# Antibody substitutions against a bacterial polymerase nucleotidyl transferase domain-containing protein

Target sequence: MPETESELNNIVLSFINTLKSKGIMLEKVYLYGSRAKGTSRPDSDIDLILVSPKFSKMPFWKRWEIIGNALAEVMEPIEVLAFSPEEFEEKKEKRAGFLQYIIKQPETIDVVF

Starting antibody Fv, with VH and VL each numbered sequentially: VH: QVQLVQSGAEVKKPGSSVKVSCKASGGSLNYRPLSWVRQAPGQGLEWMGWILPLLDQMNYAQKFQGRVIITADESSNTAYMELNSLKSEDTAVYYCAKDQERLRSFSDHYPSLAFAIWGQGTMVTVSS VL: DIVLTQTPLSLPVSLGDQASISCRSSQSLLSSNGNIYLHWYLQKPGQSPKLLIYKASDRLSGVPDRFSGSGSGTDFTLKISRVEAEDLGVYFCSQSMHPTSITFGAGTKLELK

Structure prediction before any mutation:
């Protein structure tokens, strides 16, 4: 469980690198939820949105398989929403949609990696 | 914890359609698959299909392909199952069901399609 | 589709007995990721099914430890070490090896002699 912002960042970067080692190069990563707001408890999930071109022709259940294997290596409570770039742009433009709301919040963090 | 509440019982004539709703509370339907499973009286369980509402992606069991339409409404947190061209063999209890929400367990790192959360069921009776 | 065959179809017991229910799969349920996609449910009269065991051997939170699951790629067993009255009902196995085709066994009715 990350207790500091530095520990949280190390966990997220480790997860990104684990996905890279499995052939999933990420285009964008966003941190949202209680960890982004600064309202988290020690047992709060790390909520991530992932965008990768590798998902463009991949059914979402195959995305879950790869992401699940990476999560088993990292062993941290990460919740993932995985999009292709096309899906991300489409859902980001959906009026009153969840993704549009999340991305527009000032506390949502564009993770540098 | 997510709770699933379904619409009420329906009596239908052969050849008609039925649309059953499944409303979630205590959590969002959008991020994990929601399945429909039916059970004819005195019979076993039969999976019909699932939807992932966030991506509007569906998979239907081959038996129901062409007759079932599964949809979801993100804003109302409600999923729907429509079964067309009803026959007497379609008389059953229809359930919506989903995986449990993610817990603090590394063994639960992705959906296993093991249904931890079930609606109360909707009886659909098809009789002439 | 993967066929699941449960035996016995009816299992008469006395309270306090050990019970054993078998589920045999027409194909291996062991994935290359090491997970086993076999799950066990109990359905009591007039109720929705309730998940007991997932991934062959993992108990859902709140399920008593008198329930245990085991198995190989095609042969699976649910055991109840000491049957209680609340355990009576119909037990189903299910498989999710391919998320495009989920199937259930025909059920095993656990009932008093």
């Amino acid at each position: 469980m990350p207790e500091t912002e530095s520990e949280l960042n190390n966990i997220v970067l480790s997860f990104i690198n684990t996905l890279k080692s499995k052939g999933i190069m990420l285009e964008k990563v966003y941190l949202y939820g209680s960890r982004a707001k600064g309202t988290s408890r020690p047992d709060s999930d790390i909520d991530l949105i992932l965008v990768s071109p590798k998902f463009s022709k991949m059914p979402f259940w195959k995305r879950w398989e790869i992401i699940g294997n990476a999560l088993a290596e990292v062993m941290e409570p990460i919740e993932v929403l995985a999009f292709s770039p096309e899906e991300f742009e489409e859902k980001k433009e959906k009026r009153a949609g969840f993704l549009q709301y999340i991305i527009k919040q000032p506390e949502t963090i564009d993770v540098v990696f | 914890q997510v709770q699933l509440v379904q619409s009420g019982a329906e009596v239908k004539k052969p050849g008609s359609s039925v649309k059953v709703s499944c409303k979630a509370s205590g959590g969002s339907l959008n991020y994990r698959p929601l399945s429909w499973v039916r059970q004819a009286p005195g019979q076993g369980l039969e999976w019909m299909g699932w939807i992932l509402p966030l991506l509007d992606q569906m998979n239907y069991a081959q038996k129901f392909q062409g007759r079932v339409i599964i949809t979801a409404d993100e804003s109302s947190n409600t999923a729907y199952m429509e079964l067309n061209s009803l026959k007497s063999e379609d008389t059953a209890v229809y359930y919506c069901a989903k995986d449990q929400e993610r817990l603090r367990s590394f063994s639960d790192h992705y959906p296993s399609l093991a249904f931890a959360i079930w609606g109360q069921g909707t009886m659909v009776t098809v009789s002439s | 589709d993967i066929v699941l065959t449960q035996t016995p179809l009816s299992l008469p017991v006395s309270l306090g007995d050990q019970a054993s229910i078998s589920c045999r799969s027409s194909q291996s349920l062991l994935s290359s990721n090491g997970n086993i996609y076999l799950h066990w449910y109990l359905q009591k009269p007039g109720q929705s099914p309730k998940l007991l065991i997932y991934k062959a051997s993992d108990r859902l939170s709140g399920v008593p430890d008198r329930f245990s699951g085991s198995g190989s790629g095609t042969d699976f067993t649910l055991k109840i070490s000491r049957v209680e009255a609340e355990d009576l009902g119909v037990y189903f196995c299910s498989q999710s090896m391919h998320p495009t085709s989920i199937t259930f066994g025909a059920g095993t009715k656990l009932e008093l002699k």

Every structure and binding outcome described here is a computational prediction, not a measurement.

## Step 1: VH P33H

What does P33H do in CDR-H1?

Result: It is predicted to be severely damaging. VH P33 rests against target F60 and W64, and histidine yields no reliable bound structure. This aromatic patch may leave little room for a larger side chain.

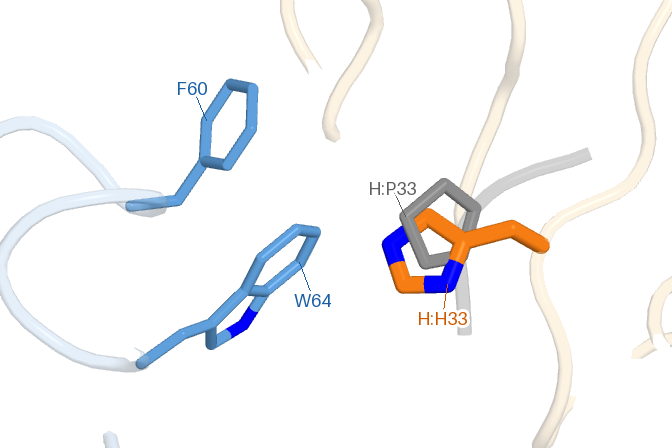
VH P33H beside target F60 and W64, with old side chains gray, new ones orange and target residues blue in all close-ups. In every panel, a dashed line is a polar contact in that particular model; only those that persist from model to model count as bonds in the text.

## Step 2: VH P111A and VL T100S

How do smaller residues fare in CDR-H3 and CDR-L3?

Result: The pair is predicted to be tolerated. VH A111 only grazes target W64, where proline packed, and VL S100 loses a faint contact with target W61. The starting design stays the running best.

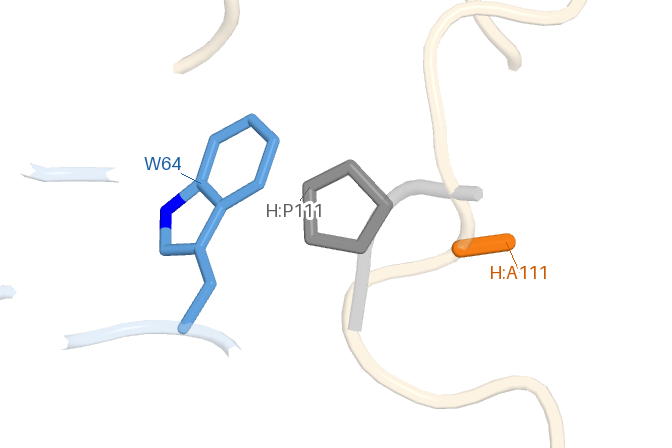
VH P111A beside target W64.

## Step 3: VH P33Y and R102K

What follows from pairing these CDR-H1 and CDR-H3 substitutions?

Result: They are predicted to diminish binding sharply. No dependable complex emerges, so the fate of VH R102's salt bridge to target E79 is unknown. Step 1 makes bulk at VH 33 a suspect, without clearing the lysine.

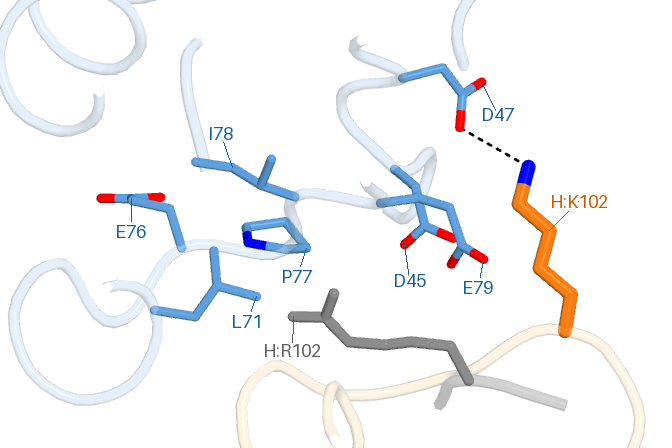
VH R102K near target D45, D47 and E79.

## Step 4: VH Y31T

What happens when threonine replaces this CDR-H1 tyrosine?

Result: Y31T is predicted to boost binding and joins the running best. Threonine keeps the packing against target L81 and F98, while VH framework residue E74 gains a salt bridge to target K91. The smaller side chain may let its neighbours settle closer.

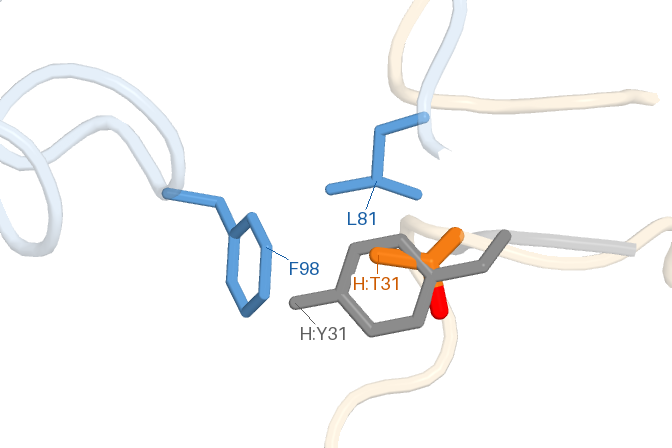
VH Y31T beside target L81 and F98.

## Step 5: VH T31F

How does phenylalanine compare at the same position?

Result: This substitution is predicted to be damaging. The ring still meets target L81 and F98, but VH L54 loses target F98 and the new salt bridge disappears. Both aromatics trail threonine, suggesting that size matters here. VH T31 stays.

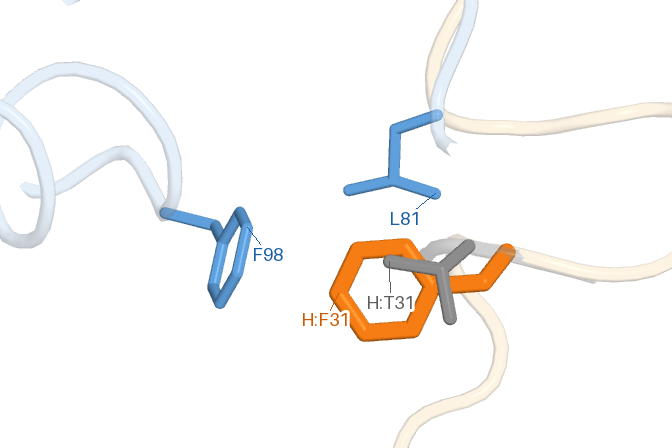
VH T31F beside target L81 and F98.

## Step 6: VH L55F and P111W

What do added aromatics do in CDR-H2 and CDR-H3?

Result: Together they are predicted to be advantageous, and both enter the running best. VH L55 packed against target F83; phenylalanine also reaches F60, W64 and A82. VH W111 adds target W61 to proline's contact with W64.

The antibody shifts, bringing VH Y110 onto target I67 and L71, and VH D56 replaces E74 as the partner of target K91. Broad rings plausibly cover this hydrophobic surface better, though neither substitution can take sole credit.

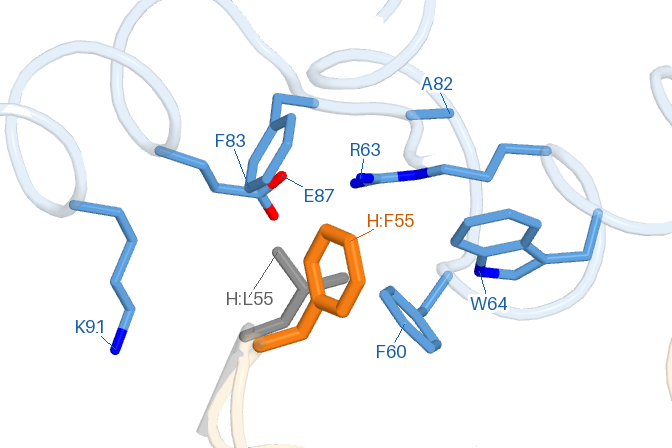
VH L55F among target F60, W64, A82 and F83.

## Step 7: VH R32H and VL P99G

How does the design respond in CDR-H1 and CDR-L3?

Result: Predicted binding is essentially unchanged, and neither is kept. VH H32 gives up arginine's salt bridge to target E79, and VL G99 loses most of proline's packing on target W61. A new backbone hydrogen bond between VL H98 and target W61 may compensate.

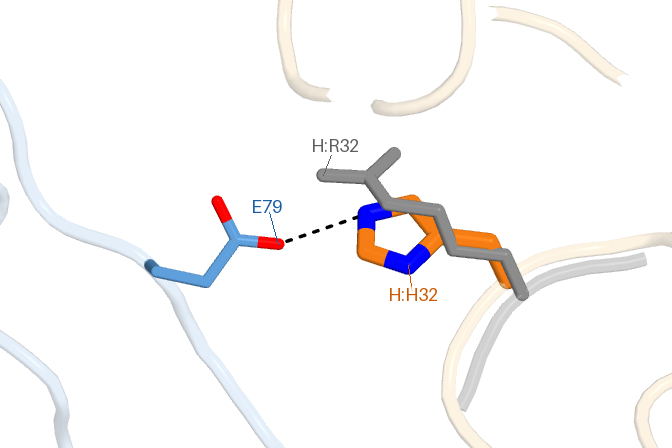
VH R32H beside target E79.

## Step 8: VH W111Y and VL M97V

What comes of this pair in CDR-H3 and CDR-L3?

Result: It is predicted to diminish binding and is dropped. VH Y111 keeps target W64 but loses W61, and as the antibody shifts, VH W50, F55 and Y110 also lose contacts with these tryptophans. VL 97 has no stable target contact either way, so the smaller ring is the likelier cause.

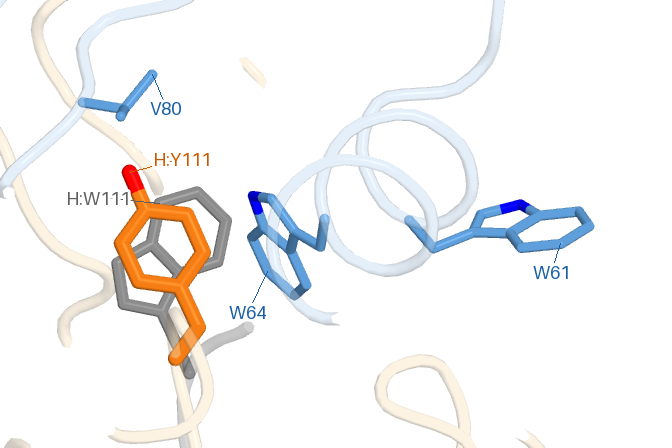
VH W111Y near target W61, W64 and V80.

## Step 9: VH Y110R and L113P

What is the effect of these CDR-H3 substitutions?

Result: The prediction is that they are damaging. VH Y110 lies against target W64, I67 and L71 and hydrogen-bonds to the V80 backbone; arginine retains none of this. A charge probably suits that nonpolar patch poorly, although VH P113, itself without lasting target contact, could distort the loop.

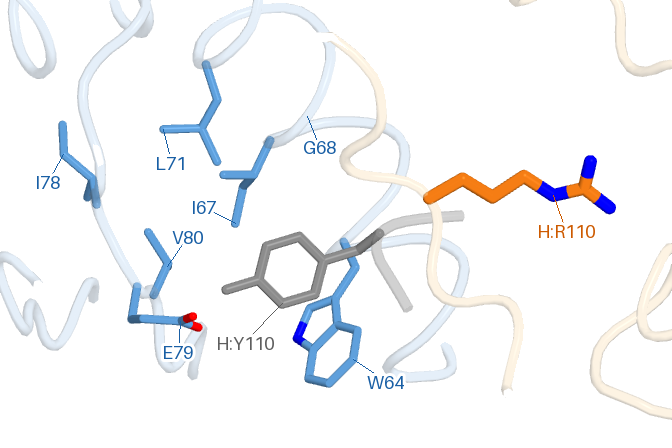
VH Y110R near target W64, I67, L71 and V80.

## Step 10: VH L103R

What does another arginine do in CDR-H3?

Result: L103R is predicted to be tolerated but is not adopted. Leucine makes no consistent target contact, and arginine merely brushes target E79. VH F106 gains packing on target M75 and E76, without apparent benefit.

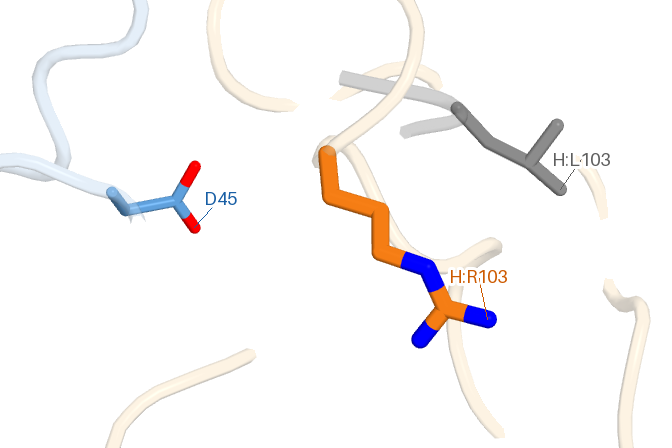
VH L103R near target D45, with the old binder overlaid on the new pose.

## Step 11: VH S105T and VL T100V

How do these conservative changes in CDR-H3 and CDR-L3 fare?

Result: Both together are predicted to be neutral, leaving the running best unchanged. VH 105 stays unengaged, and VL V100 packs against target W61 as the similarly shaped threonine does.

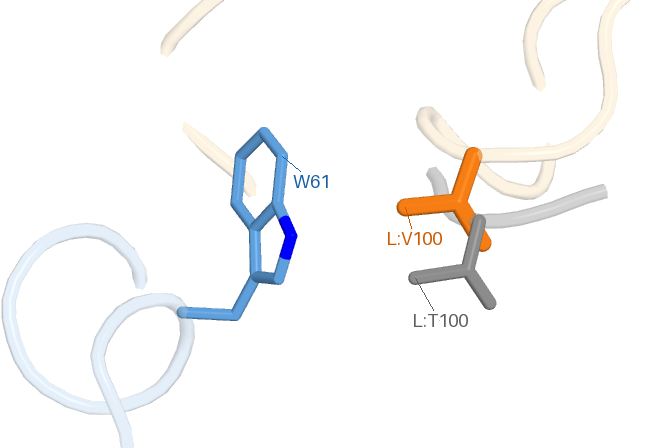
VL T100V beside target W61.

## Step 12: VH S28T and Q57E

What do these CDR-H1 and CDR-H2 substitutions bring?

Result: Binding is predicted to diminish, so both are discarded. VH T28 firms up a faint contact with target F98. VH E57 keeps glutamine's packing on target F60, adding P59 and a hydrogen bond to the F60 backbone. However, VH F55 loses target W64, VH Y110 loses target I67, and the salt bridge to target K91 breaks, which may outweigh the gains.

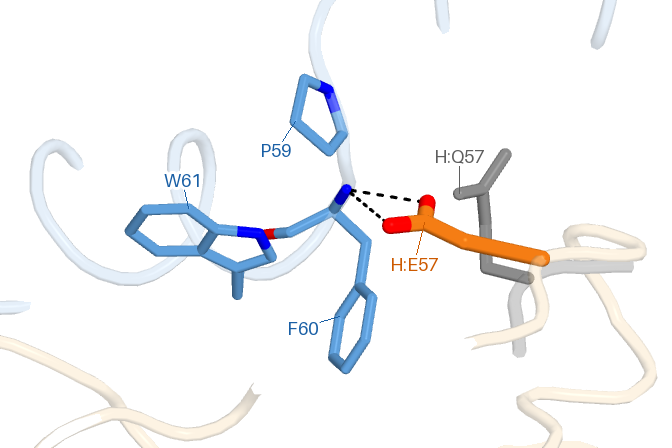
VH Q57E beside target P59, F60 and W61.

## Step 13: VH R104S

What happens when this CDR-H3 arginine becomes serine?

Result: The substitution is predicted to be tolerated, though it is not kept. The salt bridge from VH 104 to target E79 disappears and looks dispensable, perhaps because VH R32 also pairs with that glutamate.

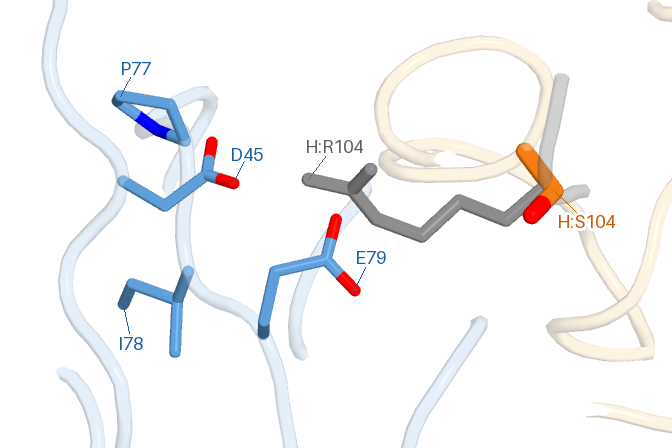
VH R104S near target D45 and E79.

## Step 14: VH F55V and Q57V

How do valines perform at these CDR-H2 positions?

Result: They are predicted to be highly damaging. VH V55 holds target F60 and F83 but loses W64 and A82, and VH V57 scarcely reaches target F60. The antibody shifts, and VH W50 and Y110 lose target W61 and L71, respectively. Valine may be too short to span this surface.

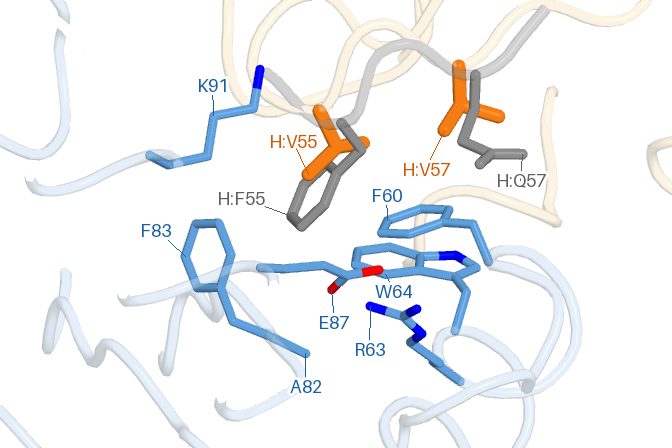
VH F55V and Q57V near target F60, W64, A82 and F83.

## Step 15: VH L54V and L103R

What happens when a CDR-H2 substitution accompanies the arginine from step 10?

Result: This combination is predicted to boost binding and becomes the running best. VH V54 keeps target F98 but gives up L81, F83 and a backbone hydrogen bond to K91. VH F55 takes up target L81, and VH N30 gains target F98. The previously unengaged VH 103 now packs on target E79 and forms a backbone hydrogen bond with it.

Since L103R alone is neutral, valine probably contributes, perhaps by making room for its neighbours, but it may need the arginine.

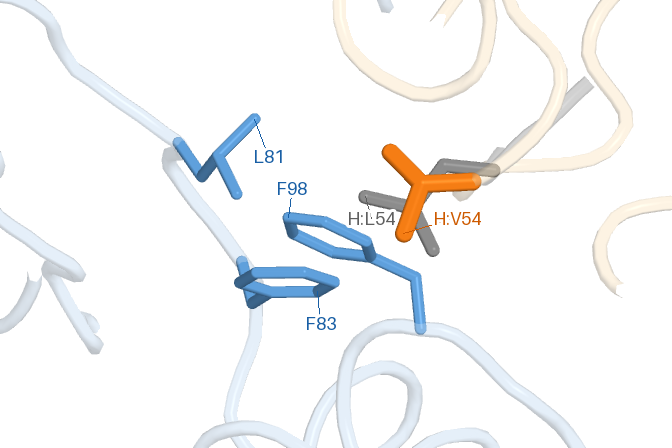
VH L54V beside target L81, F83 and F98.

## Step 16: VH Q57E and W111R

What do these charges do in CDR-H2 and CDR-H3?

Result: The pair is predicted to be damaging and is not retained. VH E57 again hydrogen-bonds to the target F60 backbone, while VH R111 keeps target W64 but loses W61. VH F55 loses target W64 and L81. Each position has also featured in an earlier setback, so either could be responsible.

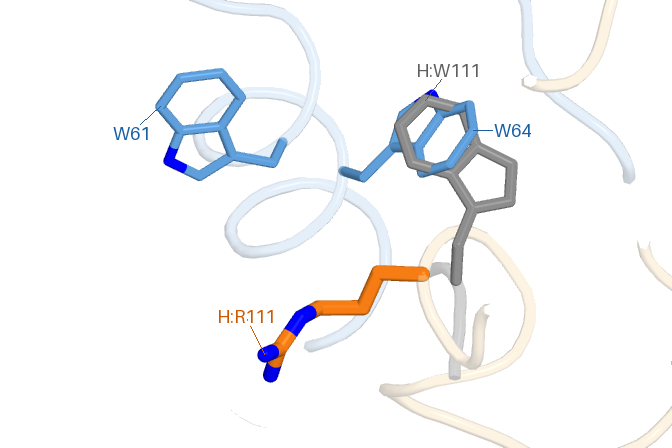
VH W111R beside target W61 and W64.

## What this target wants from a binder

The overall best design comes from step 15 and carries VH Y31T, L54V, L55F, L103R and P111W. It is predicted to bind far better than the start, with a confidently modelled interface.

Final sequence: VH: QVQLVQSGAEVKKPGSSVKVSCKASGGSLNTRPLSWVRQAPGQGLEWMGWILPVFDQMNYAQKFQGRVIITADESSNTAYMELNSLKSEDTAVYYCAKDQERRRSFSDHYWSLAFAIWGQGTMVTVSS VL: DIVLTQTPLSLPVSLGDQASISCRSSQSLLSSNGNIYLHWYLQKPGQSPKLLIYKASDRLSGVPDRFSGSGSGTDFTLKISRVEAEDLGVYFCSQSMHPTSITFGAGTKLELK

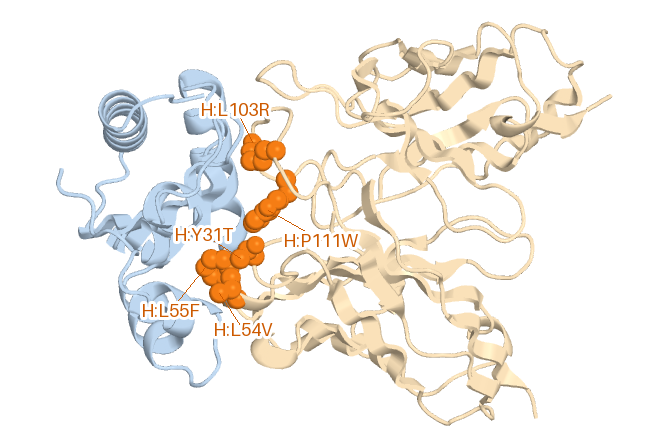
The final complex, with the target pale blue, the binder pale orange and side chains that differ from the start as orange spheres.

The predictions favor large aromatics over the target's hydrophobic surface. VH F55 spans target F60, W64, L81, A82 and F83, VH W111 covers target W61 and W64, and VH Y110 meets target W64, I67, L71 and V80. Beside target F98, they favor compact residues: threonine at VH 31 and, alongside VH R103, valine at VH 54.

VH R32, R102 and E74 form salt bridges with target E79, D45 and K94, respectively, although not every charge pair appears essential. VH 104 and 105 and VL 100 accept the replacements tried.

The predictions argue against bulky rings at VH 31 and 33. With less certainty, because the substitutions come in pairs, they also discourage shrinking VH F55 or W111, arginine at VH 110 or 111, and glutamate at VH 57.